Mutations in an antibody Fv against profilin

The target was profilin, an actin-binding protein, from rosids: MSWQTYVDDHLMCDIDGHHLTSAAIVGHDGSVWAQSSNFPQFKPEEIAAIMKDFEEPGSLAPTGLHLGGTKYMVIQGEPGAVIRGKKGSGGVTVKKTGQALIFGIYDEPLTPGQCNMIVERLGDYLIDQGL

The starting Fv was: VH: QVQLQQSGPRLVRPSQTLSLTCAISGDSISSTRSTWSWIRQSPSRGLEWLGRTLYQAKWFNDYAVSVKSRITVNPDTSRNQFTLQLNSVTPEDTALYYCARTYQYGDSYGLYFDYWGQGTLVTVSS VL: QSALTQPASVSGSPGQSITISCTGTSSDVEDLGFLSWYQQHPDKAPKVLLYEASKRASGVSSRFSGSKSGNTASLTISGLQAEDQADYHCSSFTMDHHWVFGGGTKLTVL

Predicted starting complex, target first:
């Protein structure tokens, strides 16, 4: 199964007639493995800052999670495993696996819990596959 | 069931330190889903958030700009409680003080105060 | 001046609907996605009614509803009852991890 198939079928899947706003699978070094066509263009330093928080939990909280020029309020996640950000009615979930970061960006009518479930479920599956 | 029980002196002299304690039952002070705040209320200013403490692999504090130079909020994990210390008080610090929790429920990110202490009226007067 | 502006008072008769507004006056609070509403009876701590502008907290009656338009959130109480007489506060979490409260609105049930 290609990385693009994981994005298209497992992240951008239909949930009650709705889906994530955008999604991506990105290597720990910031290289894009796959992304939805509307995923924001991000900078390497944004990925490096996210990786630092996974290694040193809490480092993003004072300054926020920046992705593609958008600043998200970092809210309580799962240290070393999941970072969650919120902006307005929407947000972002970042799940770390052994080799990748899984991003899901959502807005209403999708809920934060639905976004978390979609992103984290794939992340857990990939971890179980040794990825 | 979560309960927040407040204690501390009700009268404090100007220039001294106001100290209040909030004891927690039904949750842990070090829960990674919870944050722990102090909020005060006065007729002239209404409700005013003062600061918080929270645990995310380490302890963090956030303080309102208006009191940042004078406030400390400290967790006490051994007693499952947290404290407010407000230095150099003046009569303008007279207020009803509350402790309050936010909690990350399933679809909620803890963006509201779900449990409050009973309130402690503190008078700052000579 | 508070970054969240509420009317000082509103009134209504039993059975009517009333609306209390809360307007964000700075970029930190205009988003309203972090806005919550609280009811406070005399001598009691505030009790949460709504969060994220329109979502009801557990156990809150469907008579309480919320909406947002532009930088203004609205709390609507339908089927007004005597026990709804209280102070109502809006509050928002901000991007710098602070909380702000509106000035409060006293609801009188006539």
């Amino acid at each position: 199964m290609s990385w693009q198939t994981y994005v298209d079928d497992h992240l951008m899947c239909d949930i009650d007639g709705h889906h994530l706003t955008s999604a991506a699978i990105v290597g720990h070094d910031g290289s894009v493995w796959a992304q939805s066509s509307n995923f924001p263009q991000f900078k390497p330093e944004e990925i490096a800052a996210i990786m630092k928080d996974f290694e040193e939990p809490g480092s993003l909280a004072p300054t926020g999670l920046h992705l593609g020029g958008t600043k998200y309020m970092v809210i309580q996640g799962e240290p070393g495993a999941v970072i969650r950000g919120k902006k307005g009615s929407g947000g972002v979930t970042v799940k770390k696996t052994g080799q990748a970061l899984i991003f899901g960006i959502y807005d209403e009518p999708l809920t934060p819990g639905q976004c978390n479930m979609i992103v984290e479920r794939l992340g857990d599956y990939l971890i179980d596959q040794g990825l | 069931q979560v309960q927040l029980q407040q204690s501390g002196p009700r009268l404090v002299r100007p220039s001294q330190t106001l100290s209040l304690t909030c004891a927690i039952s039904g949750d842990s002070i070090s829960s990674t889903r919870s944050t722990w705040s102090w909020i005060r209320q006065s007729p002239s200013r209404g409700l005013e958030w003062l600061g918080r403490t929270l645990y995310q692999a380490k302890w963090f504090n956030d303080y309102a700009v208006s009191v940042k130079s004078r406030i400390t909020v400290n967790p006490d994990t051994s007693r499952n409680q947290f404290t407010l210390q407000l230095n150099s008080v003046t009569p303008e610090d007279t207020a009803l003080y509350y402790c309050a929790r936010t909690y990350q429920y399933g679809d909620s990110y803890g963006l509201y105060f779900d449990y409050w202490g009973q309130g402690t009226l503190v008078t700052v007067s000579s | 001046q508070s970054a969240l502006t509420q009317p000082a008072s509103v009134s209504g008769s039993p059975g009517q609907s009333i609306t209390i507004s809360c307007t964000g006056t700075s970029s930190d609070v205009e988003d309203l996605g972090f806005l919550s509403w609280y009811q406070q009876h005399p001598d009691k701590a505030p009790k949460v009614l709504l969060y994220e502008a329109s979502k009801r907290a557990s156990g809150v009656s469907s008579r309480f509803s919320g909406s947002k338009s532009g930088n203004t959130a609205s709390l609507t109480i339908s089927g007004l009852q005597a026990e709804d007489q209280a102070d109502y506060h809006c509050s928002s979490f901000t991007m710098d991890h602070h909380w702000v409260f509106g000035g409060g609105t006293k609801l009188t049930v006539l």

The site centred on profilin's strand residues M73, V74, K86 and K87, with loops carrying I75, Q76 and G88 and a helix carrying P112, G113 and N116. Numbering is sequential along each chain and follows no antibody scheme. Binder residues are marked heavy-chain or light-chain, and unmarked residues belong to profilin. All structures and binding outcomes here were computed, and none was measured. Each mutant was made from, and compared with, the best design so far, called the incumbent.

With heavy-chain T32R and R33G, both in CDR-H1, the modelled interface deteriorated. The threonine's backbone had hydrogen-bonded to Q76, which the native arginine only grazed. A bulky residue beside a flexible glycine may have shifted that backbone, but the mutant could not be placed reliably, so its contacts were unknown.

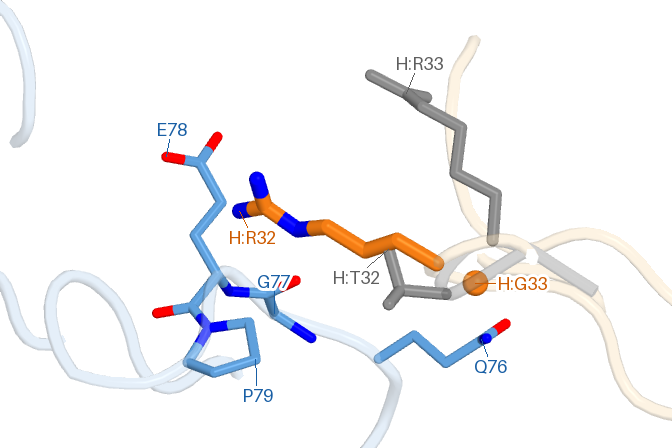
Heavy-chain T32R and R33G near Q76 to P79, with old side chains gray, new ones orange and profilin residues blue. In every panel, a dashed line is a polar contact in that particular model; only those that persist from model to model count as bonds in the text.

Heavy-chain T32E and Y109I with light-chain M95E scored far below the incumbent. In CDR-H3, the tyrosine had rested against I75, R84, K86 and P112 and hydrogen-bonded to N116, while the CDR-L3 methionine lay along K71, Y72 and M73. No dependable pose emerged, but isoleucine lacks both ring and hydroxyl, and glutamate is probably a poor substitute for methionine's nonpolar packing.

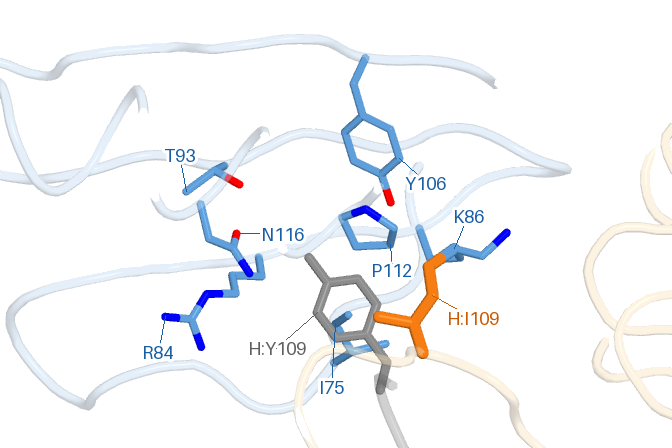
Heavy-chain Y109I among I75, R84, K86, P112 and N116.

The predicted effect of heavy-chain T32R, R33T and A57S was strongly negative. The first two positions had faced Q76, and the CDR-H2 alanine had touched P57, a nonpolar contact that serine might suit less well. The new arrangement was uncertain, and the old contacts did not explain so large a loss.

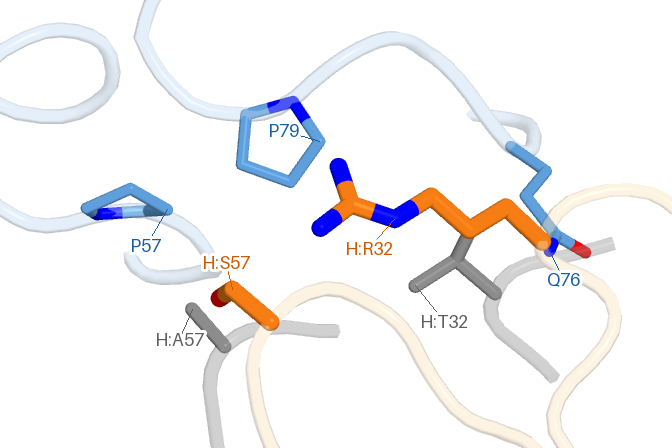
Heavy-chain T32R and A57S with P57, Q76 and P79.

Combining heavy-chain S34H and T35L with light-chain D31L made the modelled interaction much weaker. The CDR-L1 aspartate had hydrogen-bonded to the backbone of G88, which a leucine side chain cannot do. In CDR-H1, the serine had only brushed Q76 and the threonine had no lasting contact, so larger residues there may have disturbed the loop itself. The mutant's contacts remained unresolved.

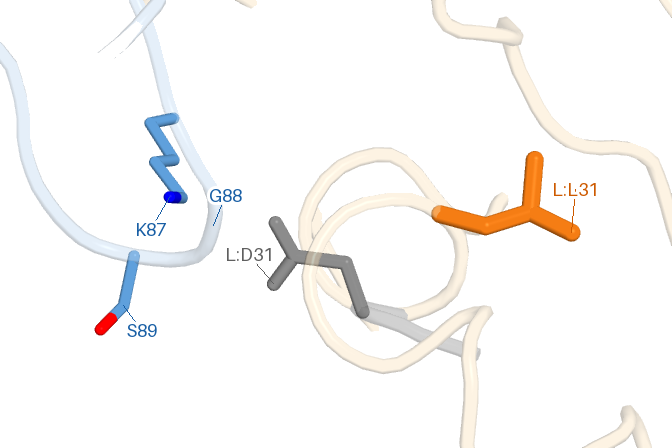
Light-chain D31L beside K87, G88 and S89.

Heavy-chain D107N with light-chain D31Y and F93G was expected to hurt greatly. The aspartates had hydrogen-bonded to the backbones of G113 and G88, respectively, and the CDR-L3 phenylalanine had leaned on M73. Removing both charges and a packing ring plausibly loosened separate parts of the interface, though no trustworthy structure showed this.

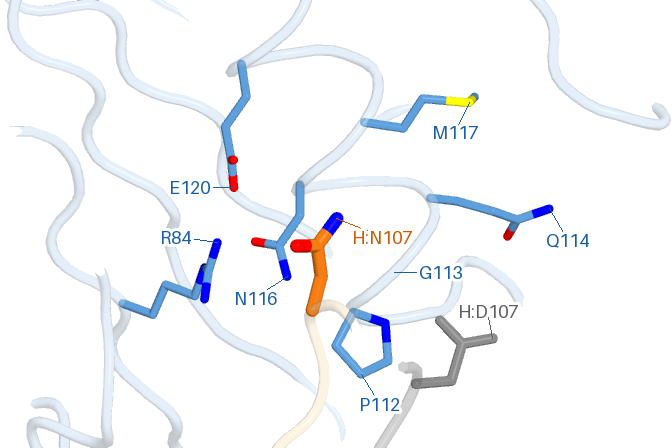
Heavy-chain D107N near P112, G113, Q114 and N116.

The mutant carrying heavy-chain Q104L and light-chain K55M scored below the incumbent. The CDR-H3 glutamine had lain against Q76 and hydrogen-bonded to its backbone, whereas the CDR-L2 lysine had no consistent partner. Loss of the glutamine's amide was a likely cause, although the new pose was unclear.

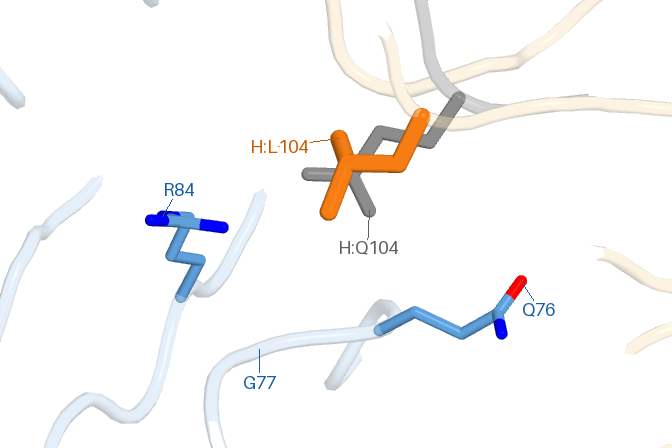
Heavy-chain Q104L with Q76, G77 and R84.

After heavy-chain F60Y and D107F plus light-chain F34N, the modelled interface deteriorated sharply. Heavy-chain F60 had touched G58, and light-chain F34 had covered M73, K86 and K87. With no reliable placement, the explanation was tentative: asparagine offers much less packing surface than a ring, and phenylalanine cannot reproduce the aspartate's hydrogen bond to G113.

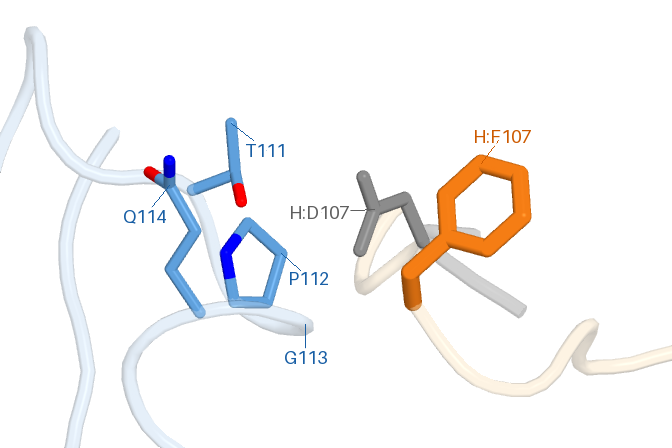
Heavy-chain D107F beside T111 to Q114.

Heavy-chain F60L and L111F with light-chain F93L scored about level with the incumbent. Heavy-chain L60 lost the contact with G58, heavy-chain F111 in CDR-H3 met I75 where leucine had met K86, and light-chain L93 still reached M73. These hydrophobic exchanges were either tolerated or offset one another, and the starting design remained the incumbent.

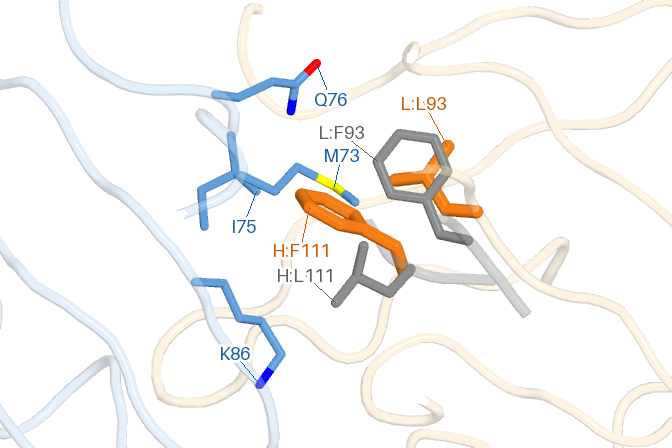
Heavy-chain L111F and light-chain F93L with M73, I75, Q76 and K86.

With heavy-chain G106A and light-chain G33D, the modelled interface improved. The CDR-H3 glycine had made no stable contact, but alanine formed a backbone-to-backbone hydrogen bond with G113, perhaps by restricting the loop. The CDR-L1 glycine had only skimmed K86 and G88, whereas aspartate sat against G88 and hydrogen-bonded to its backbone.

Light-chain D31 meanwhile traded its own G88 bond for a salt bridge with K87, light-chain K55 paired with E108, and heavy-chain L54 met Q76, while heavy-chain F60 left G58. Neither mutation could be credited alone. Both were carried forward in the new incumbent.

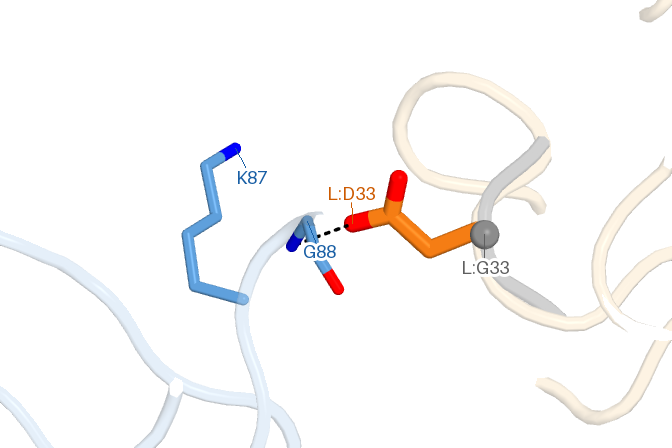
Light-chain G33D beside K87 and G88.

Heavy-chain T32H with light-chain D96S and H97Y had a strongly negative predicted effect. In CDR-L3, the histidine had contacted A61 and hydrogen-bonded to the backbone of V74, while the aspartate scarcely reached A61 and P62. Tyrosine may have been too long to keep that bond, but the pose was uncertain, and replacing the threonine at Q76 could also have mattered.

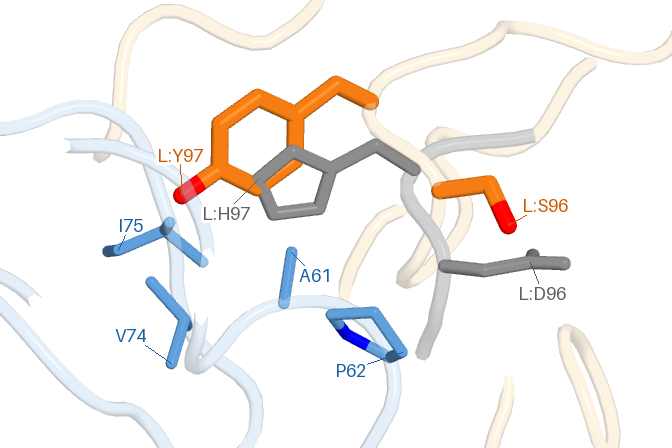
Light-chain H97Y and D96S near A61, P62, V74 and I75.

The modelled interaction got much weaker with heavy-chain Y109R and light-chain E30L and D33E. Arginine replaced the ring on I75, K86 and P112 with a positive charge that R84 and K86 might repel. Lengthening light-chain D33 may have spoiled its fit at G88, while light-chain E30 had no regular contact to lose. The new contacts could not be established.

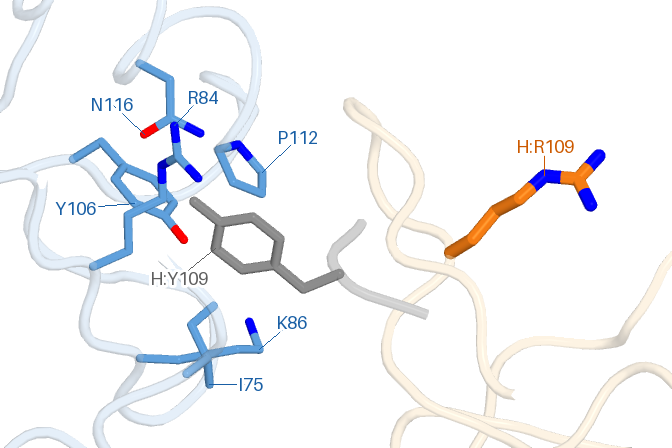
Heavy-chain Y109R among I75, R84, K86, P112 and N116.

Heavy-chain L54F with light-chain D33G and H97D scored far below the incumbent. This enlarged the CDR-H2 residue on Q76, removed the side chain bonded to G88, and replaced the histidine at A61 and V74 with a shorter acid. Crowding or lost hydrogen bonds could have been responsible, but no clear pose distinguished them.

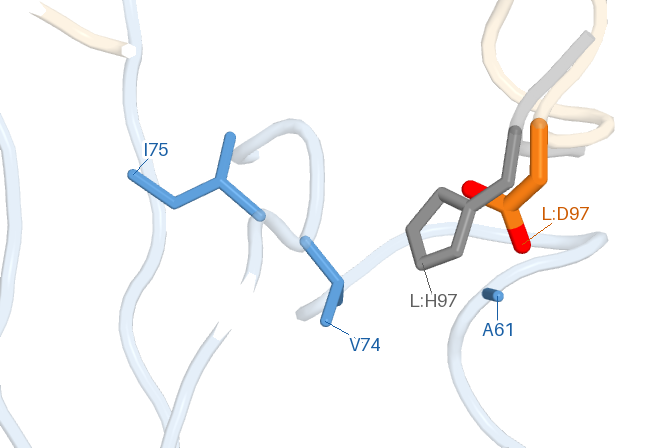
Light-chain H97D with A61, V74 and I75.

Pairing heavy-chain Y109R with light-chain D33R was expected to hurt severely. The original side chains had hydrogen-bonded to N116 and G88, respectively, close to the basic K86 and K87. Adding arginines while removing an acid suggested charge repulsion, although the mutant's position on profilin was poorly defined.

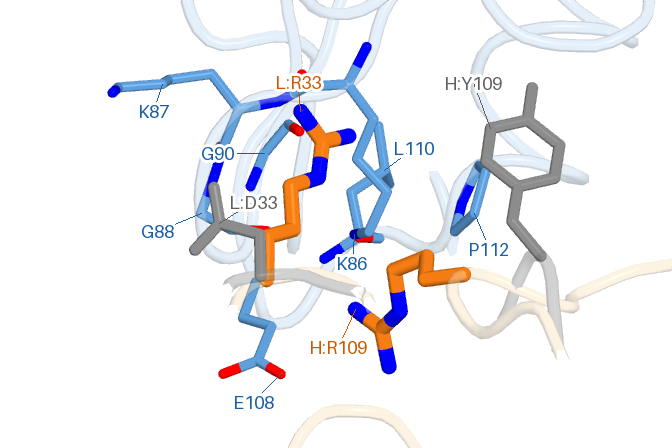
Heavy-chain Y109R and light-chain D33R near K86, K87, G88 and P112.

For heavy-chain Y109F with light-chain D96S, the modelled interface deteriorated greatly. Phenylalanine retained the ring but lacked the hydroxyl for bonding to N116, which suggested that this bond mattered. However, no firm pose was obtained, and the aspartate, despite its marginal contact with A61 and P62, may have supported CDR-L3.

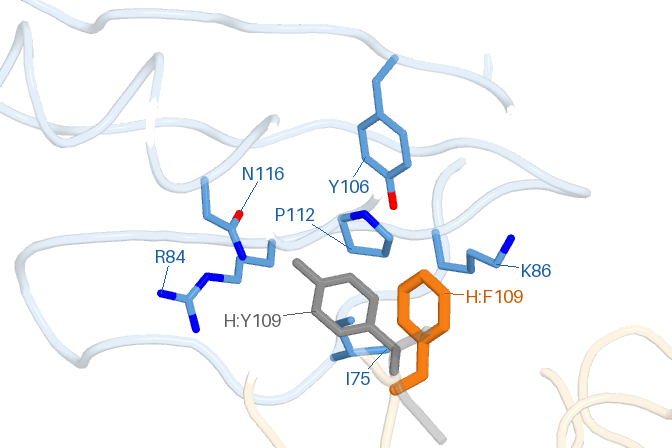
Heavy-chain Y109F among I75, K86, P112 and N116.

Heavy-chain R33V and A106E with light-chain F93L made the modelled interaction stronger. Glutamate kept the backbone hydrogen bond with G113 and added packing there, near the start of a helix, where negative charge is often favorable. Valine only grazed Q76, as arginine had, and leucine preserved the M73 contact. Elsewhere, heavy-chain Q56 gained a hydrogen bond to the G77 backbone, heavy-chain A57 met P79, and heavy-chain Q104 reached I75. The mutations' separate contributions were unknown, and all three were kept.

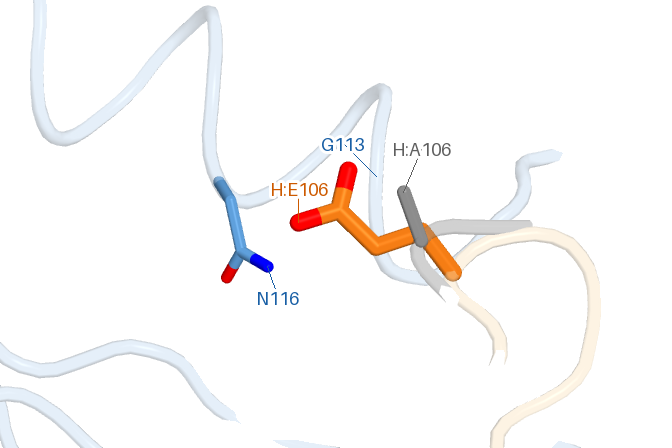
Heavy-chain A106E beside G113 and N116.

This mutant was the best overall and scored far above the start, with moderate confidence in its predicted interface. It carried heavy-chain R33V and G106E and light-chain G33D and F93L.

Its sequence was: VH: QVQLQQSGPRLVRPSQTLSLTCAISGDSISSTVSTWSWIRQSPSRGLEWLGRTLYQAKWFNDYAVSVKSRITVNPDTSRNQFTLQLNSVTPEDTALYYCARTYQYEDSYGLYFDYWGQGTLVTVSS VL: QSALTQPASVSGSPGQSITISCTGTSSDVEDLDFLSWYQQHPDKAPKVLLYEASKRASGVSSRFSGSKSGNTASLTISGLQAEDQADYHCSSLTMDHHWVFGGGTKLTVL

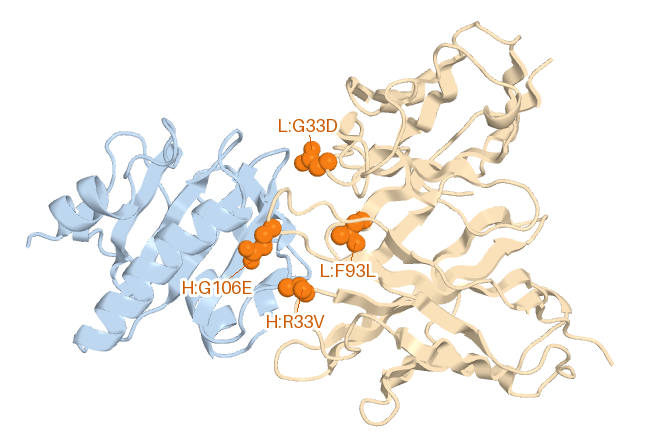
The final complex, with profilin pale blue, the Fv pale orange and side chains that differ from the start as orange spheres.

Overall, the predictions favored a tyrosine at heavy-chain 109, with its ring on I75, K86 and P112 and its hydroxyl available to N116, alongside heavy-chain E106 at G113. They favored acids facing profilin's lysines: in the final model, light-chain D31 and D33 formed salt bridges with K87, and light-chain E52 with K86. Light-chain K55 supplied the opposite charge for E108.

Around M73, the preferred side chains were hydrophobic, namely light-chain F34 and M95, with leucine or phenylalanine at light-chain 93. Along V74 to G77, they were polar groups able to bond to profilin's backbone, namely light-chain H97 and heavy-chain Q104 and Q56.

The predictions disfavored combinations that put arginine near K86 and K87, removed those hydrogen-bonding groups, stripped nonpolar packing from M73, or replaced heavy-chain T32, D107 or Y109. Because every mutant combined mutations, these preferences for individual positions remained inferences.